# Minibinder substitutions against an M14 peptidase domain

Target, a peptidase M14 domain-containing protein from the FCB group: MRDFSQLVDRYEALLRTVYTGAVVGNVEGYPFYHLSLSGDSAAPQRWLLSAGMHGDEPAGHLALLEFLETDAQSLQGRVDLNILPCINPWGYIHDRRENAQAIDINRAFEDKDLAEVRLCKTGLETQHFDLFLEFHEDWEFD

Starting design, a 73-residue minibinder: MGWVEIEAYLNKPDEEKKKKDGLSEDEAEKIRKARLEEAEEALKKMDKNLEKLDSEEFGDYRLVRFRFYYDYN

Backbone model:
């Protein structure tokens, strides 16, 4: 099992820098984070960044975190970011593609009865995004 | 370590045309391409060998995939 606290520590570290955010709920007892980056005024673009739809794809989670810790910060003022850094915390911890209910969240993303789906959409349902960046790990090169 | 794939979904430009008050199709497409170029430039800073794959249409979005090998040791 992976240690989710290592991701949480990095989310909390980001929140001590230029990022804002909150825990918007819990999934299987694990905190579900939203993060944001914005400047003093609204930027001309808004992007949604996400990772961790499938818990057996840890490179996606970690690459997004590294991007946020380094190069994404240069976007401040030019692009406003909303960030879903780990959509499936249970899957990450257990190294499973699916969630704790054995549901592939990607195929059920319209199902608001799923906690992961509901928490992804919290506060974002009316927000317009110009670009979505979804971070994955791809097995087809193995 | 793993092979990272980033799926970039670009929204259709019709809202951009409305916001820009009568932009031509060519002008709206230039804005969309500029957004993609900005994302690509930001991602290239993580790995200069970032690979950009062919685009495809996906519902109301244009989907572009980027790939790079990520060493997260």
């Amino acid at each position: 099992m992976r240690d989710f606290s290592q991701l949480v520590d990095r989310y909390e570290a980001l929140l001590r820098t230029v990022y804002t955010g909150a825990v918007v709920g819990n999934v299987e007892g694990y905190p579900f984070y939203h993060l944001s980056l914005s400047g003093d005024s609204a930027a001309p673009q808004r992007w949604l960044l996400s990772a961790g739809m499938h818990g057996d794809e840890p490179a996606g989670h970690l690459a997004l975190l590294e991007f946020l810790e380094t190069d994404a910060q240069s976007l401040q003022g030019r692009v406003d970011l909303n960030i879903l850094p780990c959509i499936n915390p249970w899957g990450y911890i257990h190294d499973r593609r699916e969630n704790a209910q054995a549901i592939d969240i990607n195929r059920a993303f319209e199902d608001k009865d799923l906690a992961e789906v509901r928490l992804c959409k919290t506060g974002l349902e009316t927000q317009h995004f110009d670009l979505f960046l979804e971070f994955h790990e791809d097995w087809e090169f193995d | 370590m793993g092979w990272v794939e980033i799926e970039a979904y670009l929204n259709k430009p019709d809202e951009e045309k409305k916001k820009k008050d009568g932009l031509s199709e060519d002008e709206a497409e230039k804005i969309r391409k500029a957004r993609l170029e900005e994302a690509e430039e930001a991602l290239k800073k993580m790995d200069k060998n970032l690979e950009k794959l062919d685009s495809e249409e996906f519902g109301d979005y244009r989907l572009v995939r980027f790939r790079f090998y990520y060493d997260y040791n």

The binder's first strand pairs with the target strand that includes Phe132, Glu134, His136 and Asp138. Its second helix lies against target Trp47 and the helix carrying Ala63 and Phe67, while binder Tyr70 and Tyr72 cover target Ala59 and Leu62.

All structures and binding outcomes here come from computation, not experiment. Each trial alters the template, meaning the best design so far, and is compared with it.

## Trial 1: p.Val4His + p.Leu43Ile

This variant is predicted to bind much more weakly. On the first strand, Val4 rests on target Ala59 and Ala63, whereas His4 keeps only Ala59. In the second helix, Ile43 meets target Leu133 instead of Phe67. A polar ring may suit the alanine surface poorly, but either substitution could be responsible.

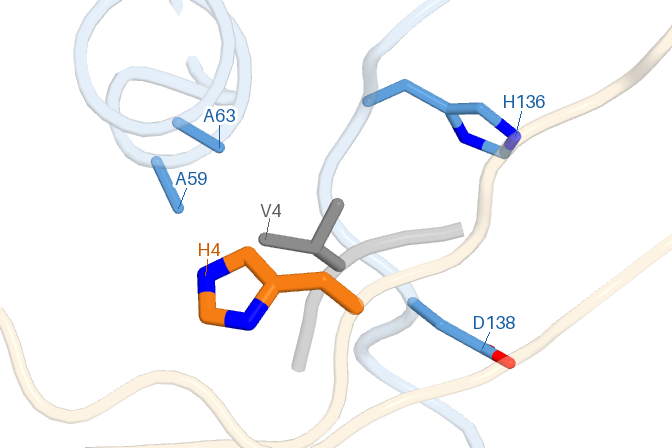
p.Val4His near target Ala59 and Ala63, with the old side chain gray, the new one orange and target residues blue. These views use one predicted model apiece and draw its polar contacts as dashes; the description keeps to bonds found in a majority of the models.

## Trial 2: p.Val4Glu + p.Tyr70Lys

Predicted binding is far weaker, and the variant has no reliable placement on the target. Val4 and loop residue Tyr70 normally cover target Ala59 and Ala63, with Tyr70 also hydrogen bonding to Glu66. Charges are probably costly on this nonpolar patch.

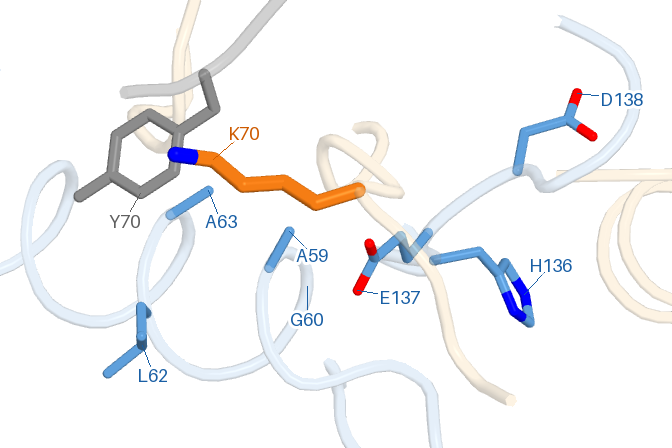
p.Tyr70Lys, laid onto the template's pose, near target Ala59, Leu62 and Ala63.

## Trial 3: p.Met1Gly + p.Trp3Tyr

The pair is predicted to bind more tightly and becomes the template. Met1 only grazes target Glu137, but Gly1 forms a backbone hydrogen bond with Glu140. Tyr3 retains Trp3's backbone bond to target Asp138 and adds packing against Asp138, Trp139 and Glu140. Longer strand pairing and a better-seated ring may both help.

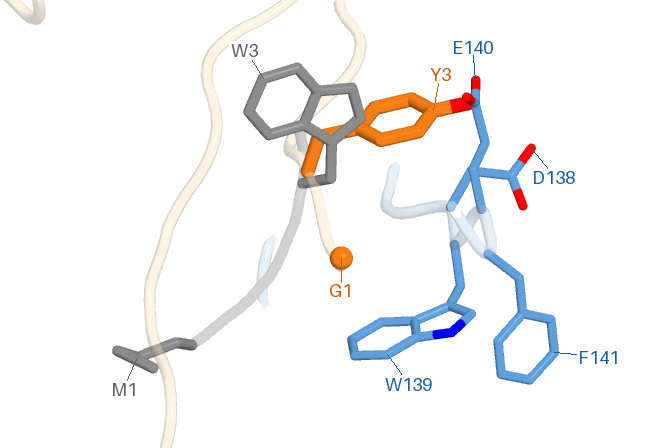
p.Trp3Tyr and p.Met1Gly beside target Asp138, Trp139 and Glu140.

## Trial 4: p.Glu7Gln + p.Tyr70Trp

Predicted binding is essentially unchanged, so the template stays. On the first strand, Gln7 keeps the backbone pairing with target Glu134 and removes a like-charge approach to it. Trp70 trades Tyr70's contacts with target Ala59 and Glu137 for Leu62, Ala63 and Glu66. Gly1 loses its backbone bond, so gains and losses may cancel.

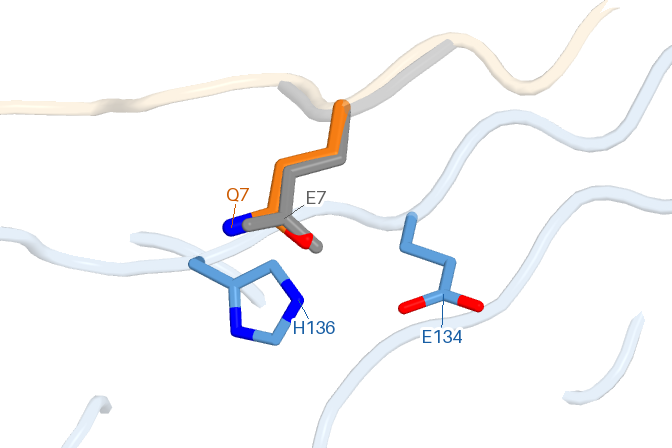
p.Glu7Gln beside target Glu134 and His136.

## Trial 5: p.Val4Ile + p.Tyr9Gln + p.Glu38Leu

These substitutions are predicted to weaken binding. Ile4 touches the same target alanines as Val4, and Gln9 keeps Tyr9's hold on target Phe132 while losing Glu134. In the second helix, Leu38 packs against target Trp47 and Leu75 but cannot make Glu38's hydrogen bond to Gln45 or salt bridge to Arg78. That loss is one plausible cause.

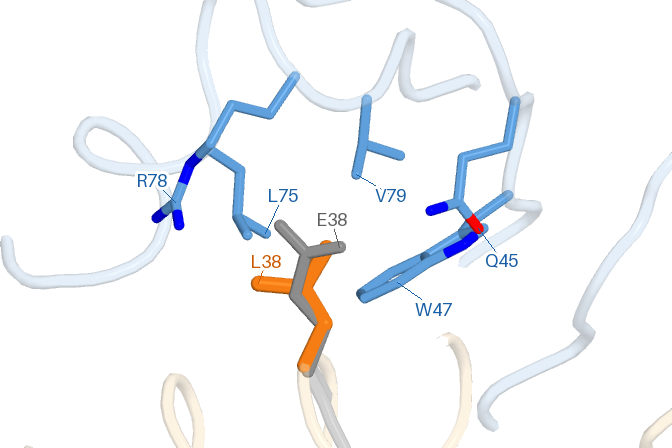
p.Glu38Leu among target Gln45, Trp47, Leu75 and Arg78.

## Trial 6: p.Gly2Pro + p.Tyr9Gln + p.Leu10Ile

Tighter binding is predicted, and these first-strand substitutions enter the template. Pro2 rests on target Trp139, which Gly2 hardly reaches; proline rings often stack well on aromatics. Gln9 and Ile10 preserve the contacts with target Phe132 and Leu131, and binder Lys12 and Asp14 gain backbone hydrogen bonds to target His128. The individual contributions cannot be separated.

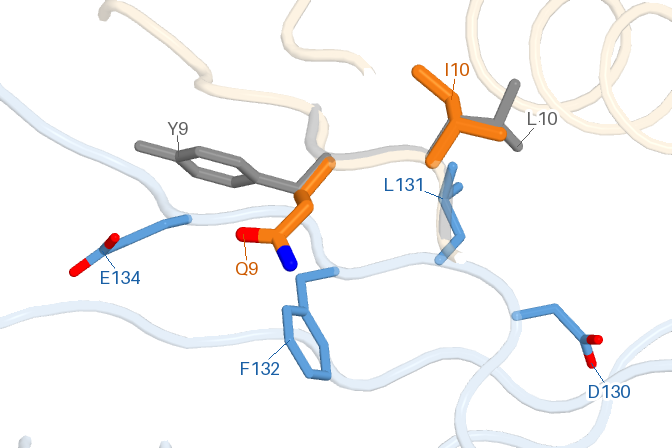
p.Tyr9Gln and p.Leu10Ile beside target Leu131 and Phe132.

## Trial 7: p.Lys12Ala + p.Phe58Leu

The variant is predicted to bind much more weakly. Ala12 keeps the loop's backbone bond to target His128. Binder Phe58, on the second strand, has no stable target contact, yet Leu58 reaches target Pro58, Ala59 and Leu62. The binder shifts and its second helix loses packing on target Trp47, Phe67 and Ala63, so Phe58 may support the binding geometry indirectly.

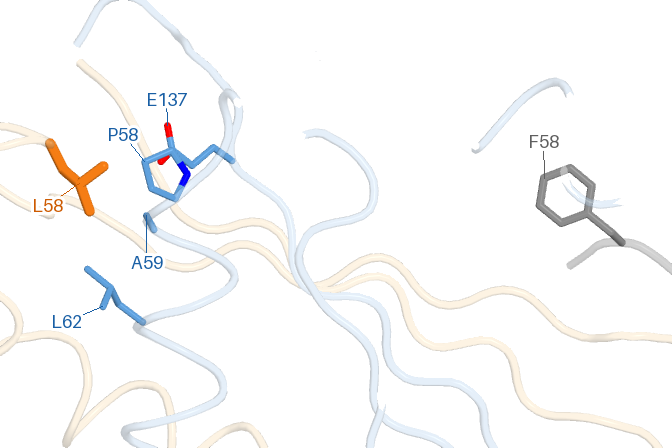
p.Phe58Leu near target Pro58, Ala59 and Leu62, with the old binder laid onto the new pose.

## Trial 8: p.Val4Ile + p.Glu5Leu

Here predicted binding is weaker. Ile4 adds target Ala59 to Val4's Ala63 contact, and Leu5 keeps the backbone bond to His136 without Glu5's charge near Asp138. Both look favorable locally, so these contacts do not explain the decline. Elsewhere, binder Tyr70 loses its bond to the target Leu62 backbone.

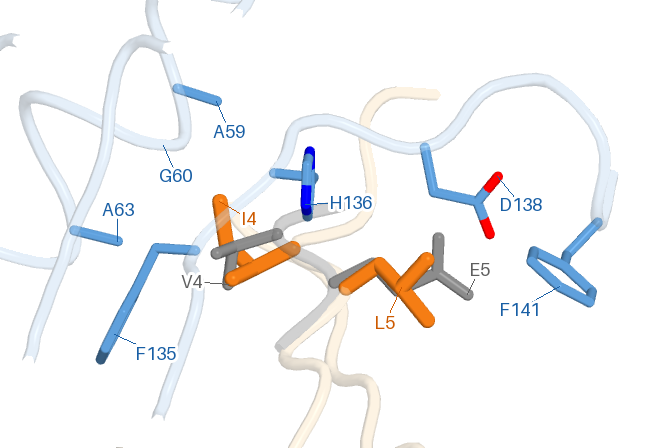
p.Val4Ile and p.Glu5Leu near target Ala59, Ala63, His136 and Asp138.

## Trial 9: p.Glu7Leu + p.Asp14Pro + p.Asn49Tyr

Far weaker binding is predicted. Leu7 stays paired with target Glu134 and adds packing on His136. Pro14, which has no backbone NH, loses Asp14's hydrogen bond to target His128. Loop residue Asn49 makes no lasting contact, whereas Tyr49 meets target Glu66, Thr70 and Asp71. The second helix loses contacts with target Gln45, Trp47 and Phe67, perhaps displaced by the new ring.

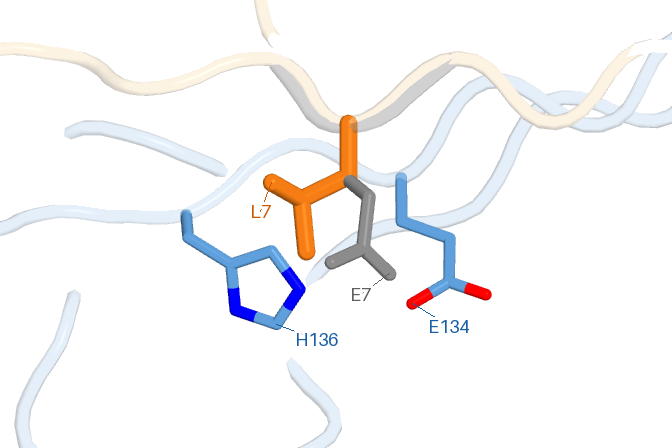
p.Glu7Leu beside target Glu134 and His136.

## Trial 10: p.Val4Ile + p.Asn49Tyr

This pair is predicted to bind much more weakly. Ile4 again adds target Ala59, and Tyr49 lands on target Glu66, Phe67 and Asp71. Binder Glu38 and Ala42 lose their packing on target Trp47 and Phe67, as in trial 9, which casts suspicion on the shared tyrosine.

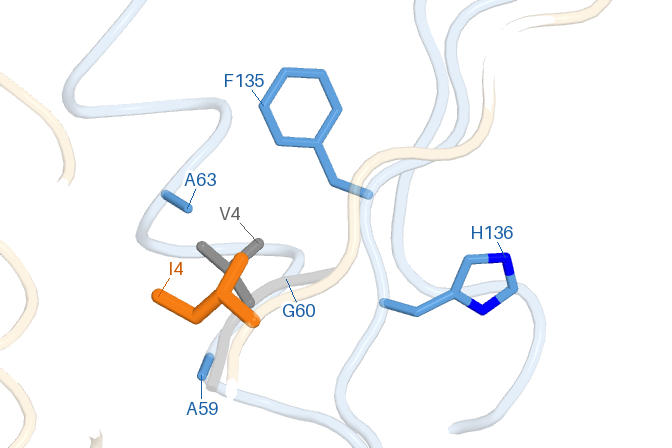
p.Val4Ile near target Ala59, Ala63 and Phe135.

## Trial 11: p.Glu7Leu + p.Glu38Leu

Predicted binding falls sharply. Leu7 sheds the like charge near target Glu134 and touches His136. Leu38 packs against target Trp47, Leu75, Arg78 and Val79, giving up the bonds to Gln45 and Arg78. As in trial 5, nonpolar contact seems a poor exchange for them, although Leu7 may contribute.

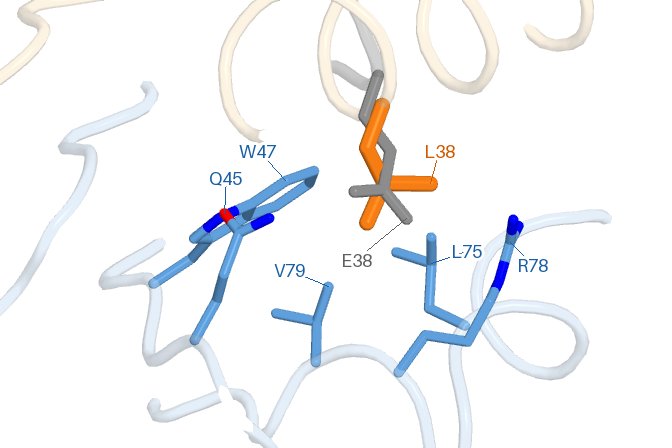
p.Glu38Leu among target Gln45, Trp47, Arg78 and Val79.

## Trial 12: p.Asp14Pro + p.Asn49Tyr + p.Phe58Leu

The combination is predicted to bind far more weakly. Pro14 drops the bond to target His128, while Tyr49 newly reaches target Phe67 and Asp71, and Leu58 reaches Ala63. The pose moves, separating binder Ile10 from target Leu131 and breaking Glu38's salt bridge. The new contacts apparently come at the expense of established ones.

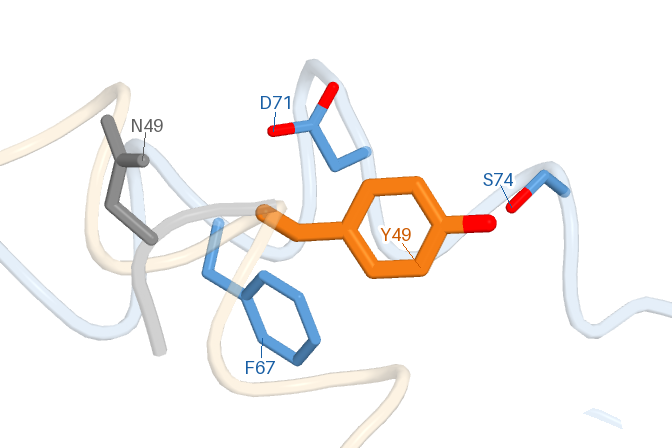
p.Asn49Tyr near target Phe67, Asp71 and Ser74, with the old binder laid onto the new pose.

## Trial 13: p.Asp14Pro + p.Asn49Tyr

Much weaker binding is predicted, with no dependable pose from which to read contacts. Asp14's bond to target His128 may be missed, or Tyr49 may crowd the site. The pair evidently does harm even without Leu7 or Leu58.

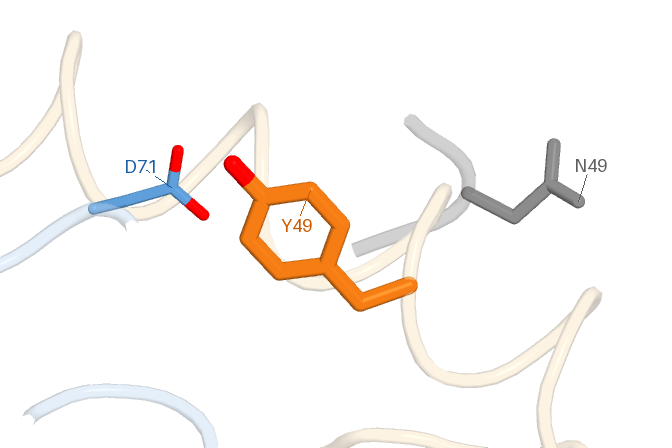
p.Asn49Tyr near target Asp71, with the variant laid onto the template's pose.

## Trial 14: p.Glu5Ser + p.Arg35His

This variant is predicted to bind about as tightly as the template, which is retained. Ser5 replaces the like-charge approach to target Asp138 with a hydrogen bond. In the second helix, His35 still packs on target Gln45 and Asp130 but lacks Arg35's salt bridge to Asp130 and bond to the Pro44 backbone. The effects may offset each other, or both be small.

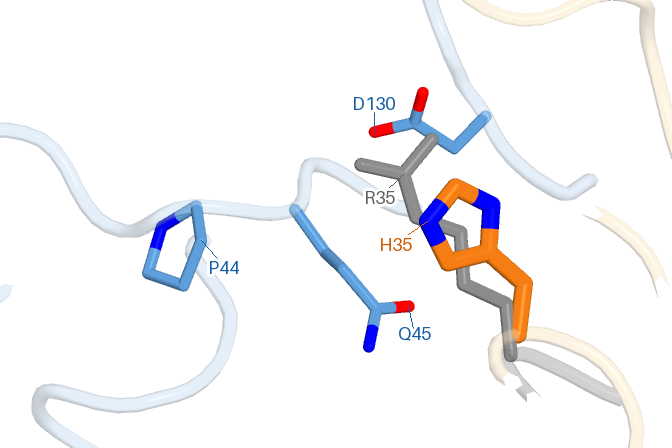
p.Arg35His beside target Pro44, Gln45 and Asp130.

## Trial 15: p.Val4Ile + p.Asp14Pro + p.Asn49Tyr

Predicted binding is much weaker. Ile4 covers target Ala59 and Ala63, Tyr49 touches target Phe67, and both Pro14 and binder Lys12 lack their bonds to target His128. The larger side chain at position 4 does not make up for the loop substitutions.

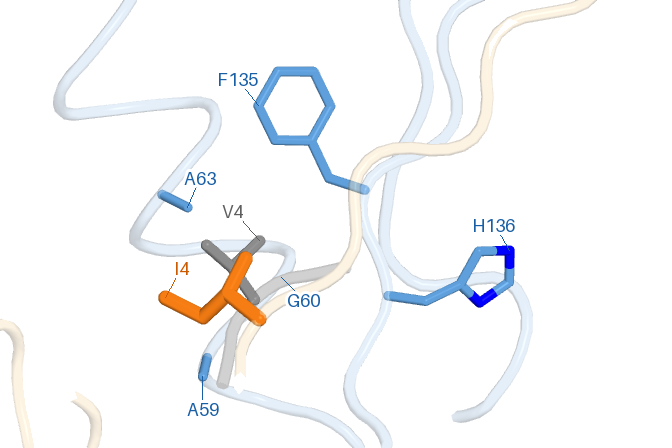
p.Val4Ile near target Ala59, Gly60 and Ala63.

## Trial 16: p.Tyr3Lys + p.Lys12Ala + p.Asp14Phe

These substitutions are predicted to weaken binding greatly. None of the new residues holds a stable contact, so Tyr3's interactions with target Asp138 and Glu140 disappear, along with the loop's bonds to His128. Binder Gly1 and Asn11 also lose their backbone pairing, suggesting that the strand loosens at both ends.

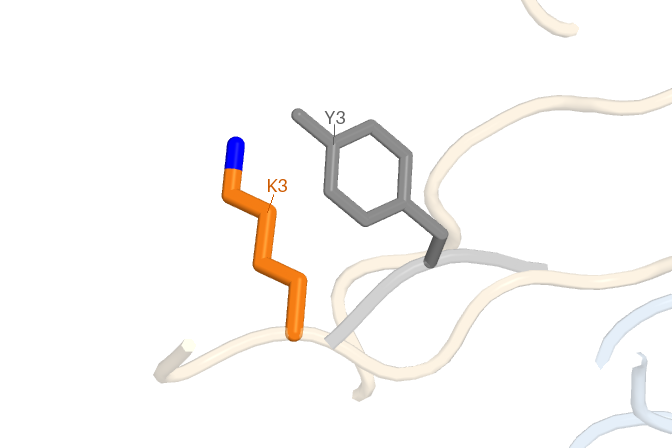
p.Tyr3Lys, with the old binder laid onto the new pose and no target residue close enough to draw.

## Trial 17: p.Arg35Thr + p.Ala39Leu + p.Ala42Leu

The variant is predicted to bind far more weakly. Thr35 touches target Gln45 and Trp47 but loses the Asp130 salt bridge. Leu39 extends beyond target Trp47 to Leu131 and Leu133, and Leu42 beyond Phe67 to Asp71 and Leu75. Meanwhile binder Glu38 and Met46 lose contacts. Because trial 14 tolerates losing that salt bridge, crowding by the leucines is the likelier explanation.

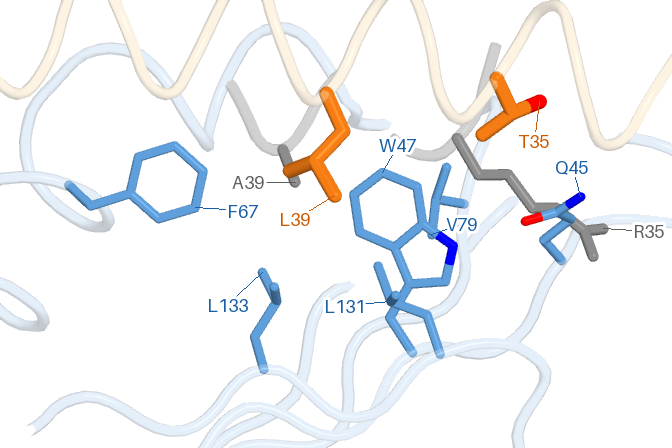
p.Arg35Thr and p.Ala39Leu near target Gln45, Trp47, Leu131 and Leu133, with the old binder laid onto the new pose.

## The final design

The best design is the template from trial 6, carrying p.Met1Gly + p.Gly2Pro + p.Trp3Tyr + p.Tyr9Gln + p.Leu10Ile. It is predicted to bind much more tightly than the starting design, with a confidently modelled interface.

Final sequence: GPYVEIEAQINKPDEEKKKKDGLSEDEAEKIRKARLEEAEEALKKMDKNLEKLDSEEFGDYRLVRFRFYYDYN

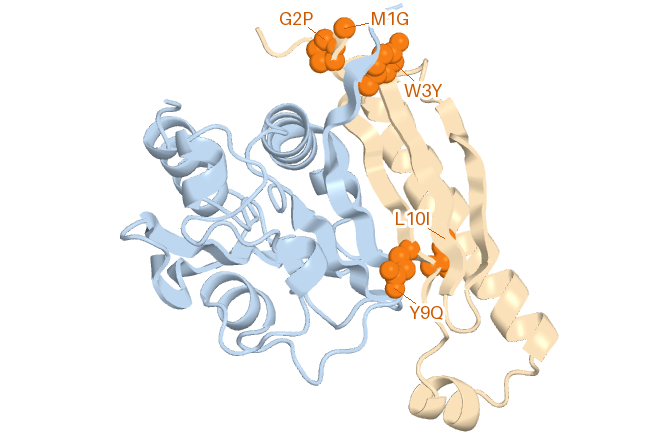
The final complex, with the target pale blue, the binder pale orange and side chains that differ from the start as orange spheres.

## What this target wants from a binder

The predictions favor a long strand paired with the target from Asp130 to Glu140, followed by a loop that hydrogen bonds to His128. Binder Gly1, Pro2 and Tyr3 suit the end near target Trp139. Nonpolar Val4, Ile6 and Ile10 meet target Ala63, Leu133 with Phe135, and Leu131, respectively. Positions 5 and 7 appear to tolerate neutral polar residues, while variants with leucine there fare worse.

On the second helix, the predictions favor small residues at 39 and 42, Met46 against target Phe67, and Glu38 bonding to target Gln45 and Arg78. Arg35 seems replaceable by histidine. Aromatic residues at binder positions 70 and 72 cover the patch around target Ala59 and Leu62.

The predictions argue against charges on that patch, replacing Val4 or Asp14, extra bulk at 39, 42 or 49, and leucine in place of binder Phe58. Since these substitutions always come in combination, each warning is an inference. Added contact often accompanies weaker predicted binding when the established contacts slip.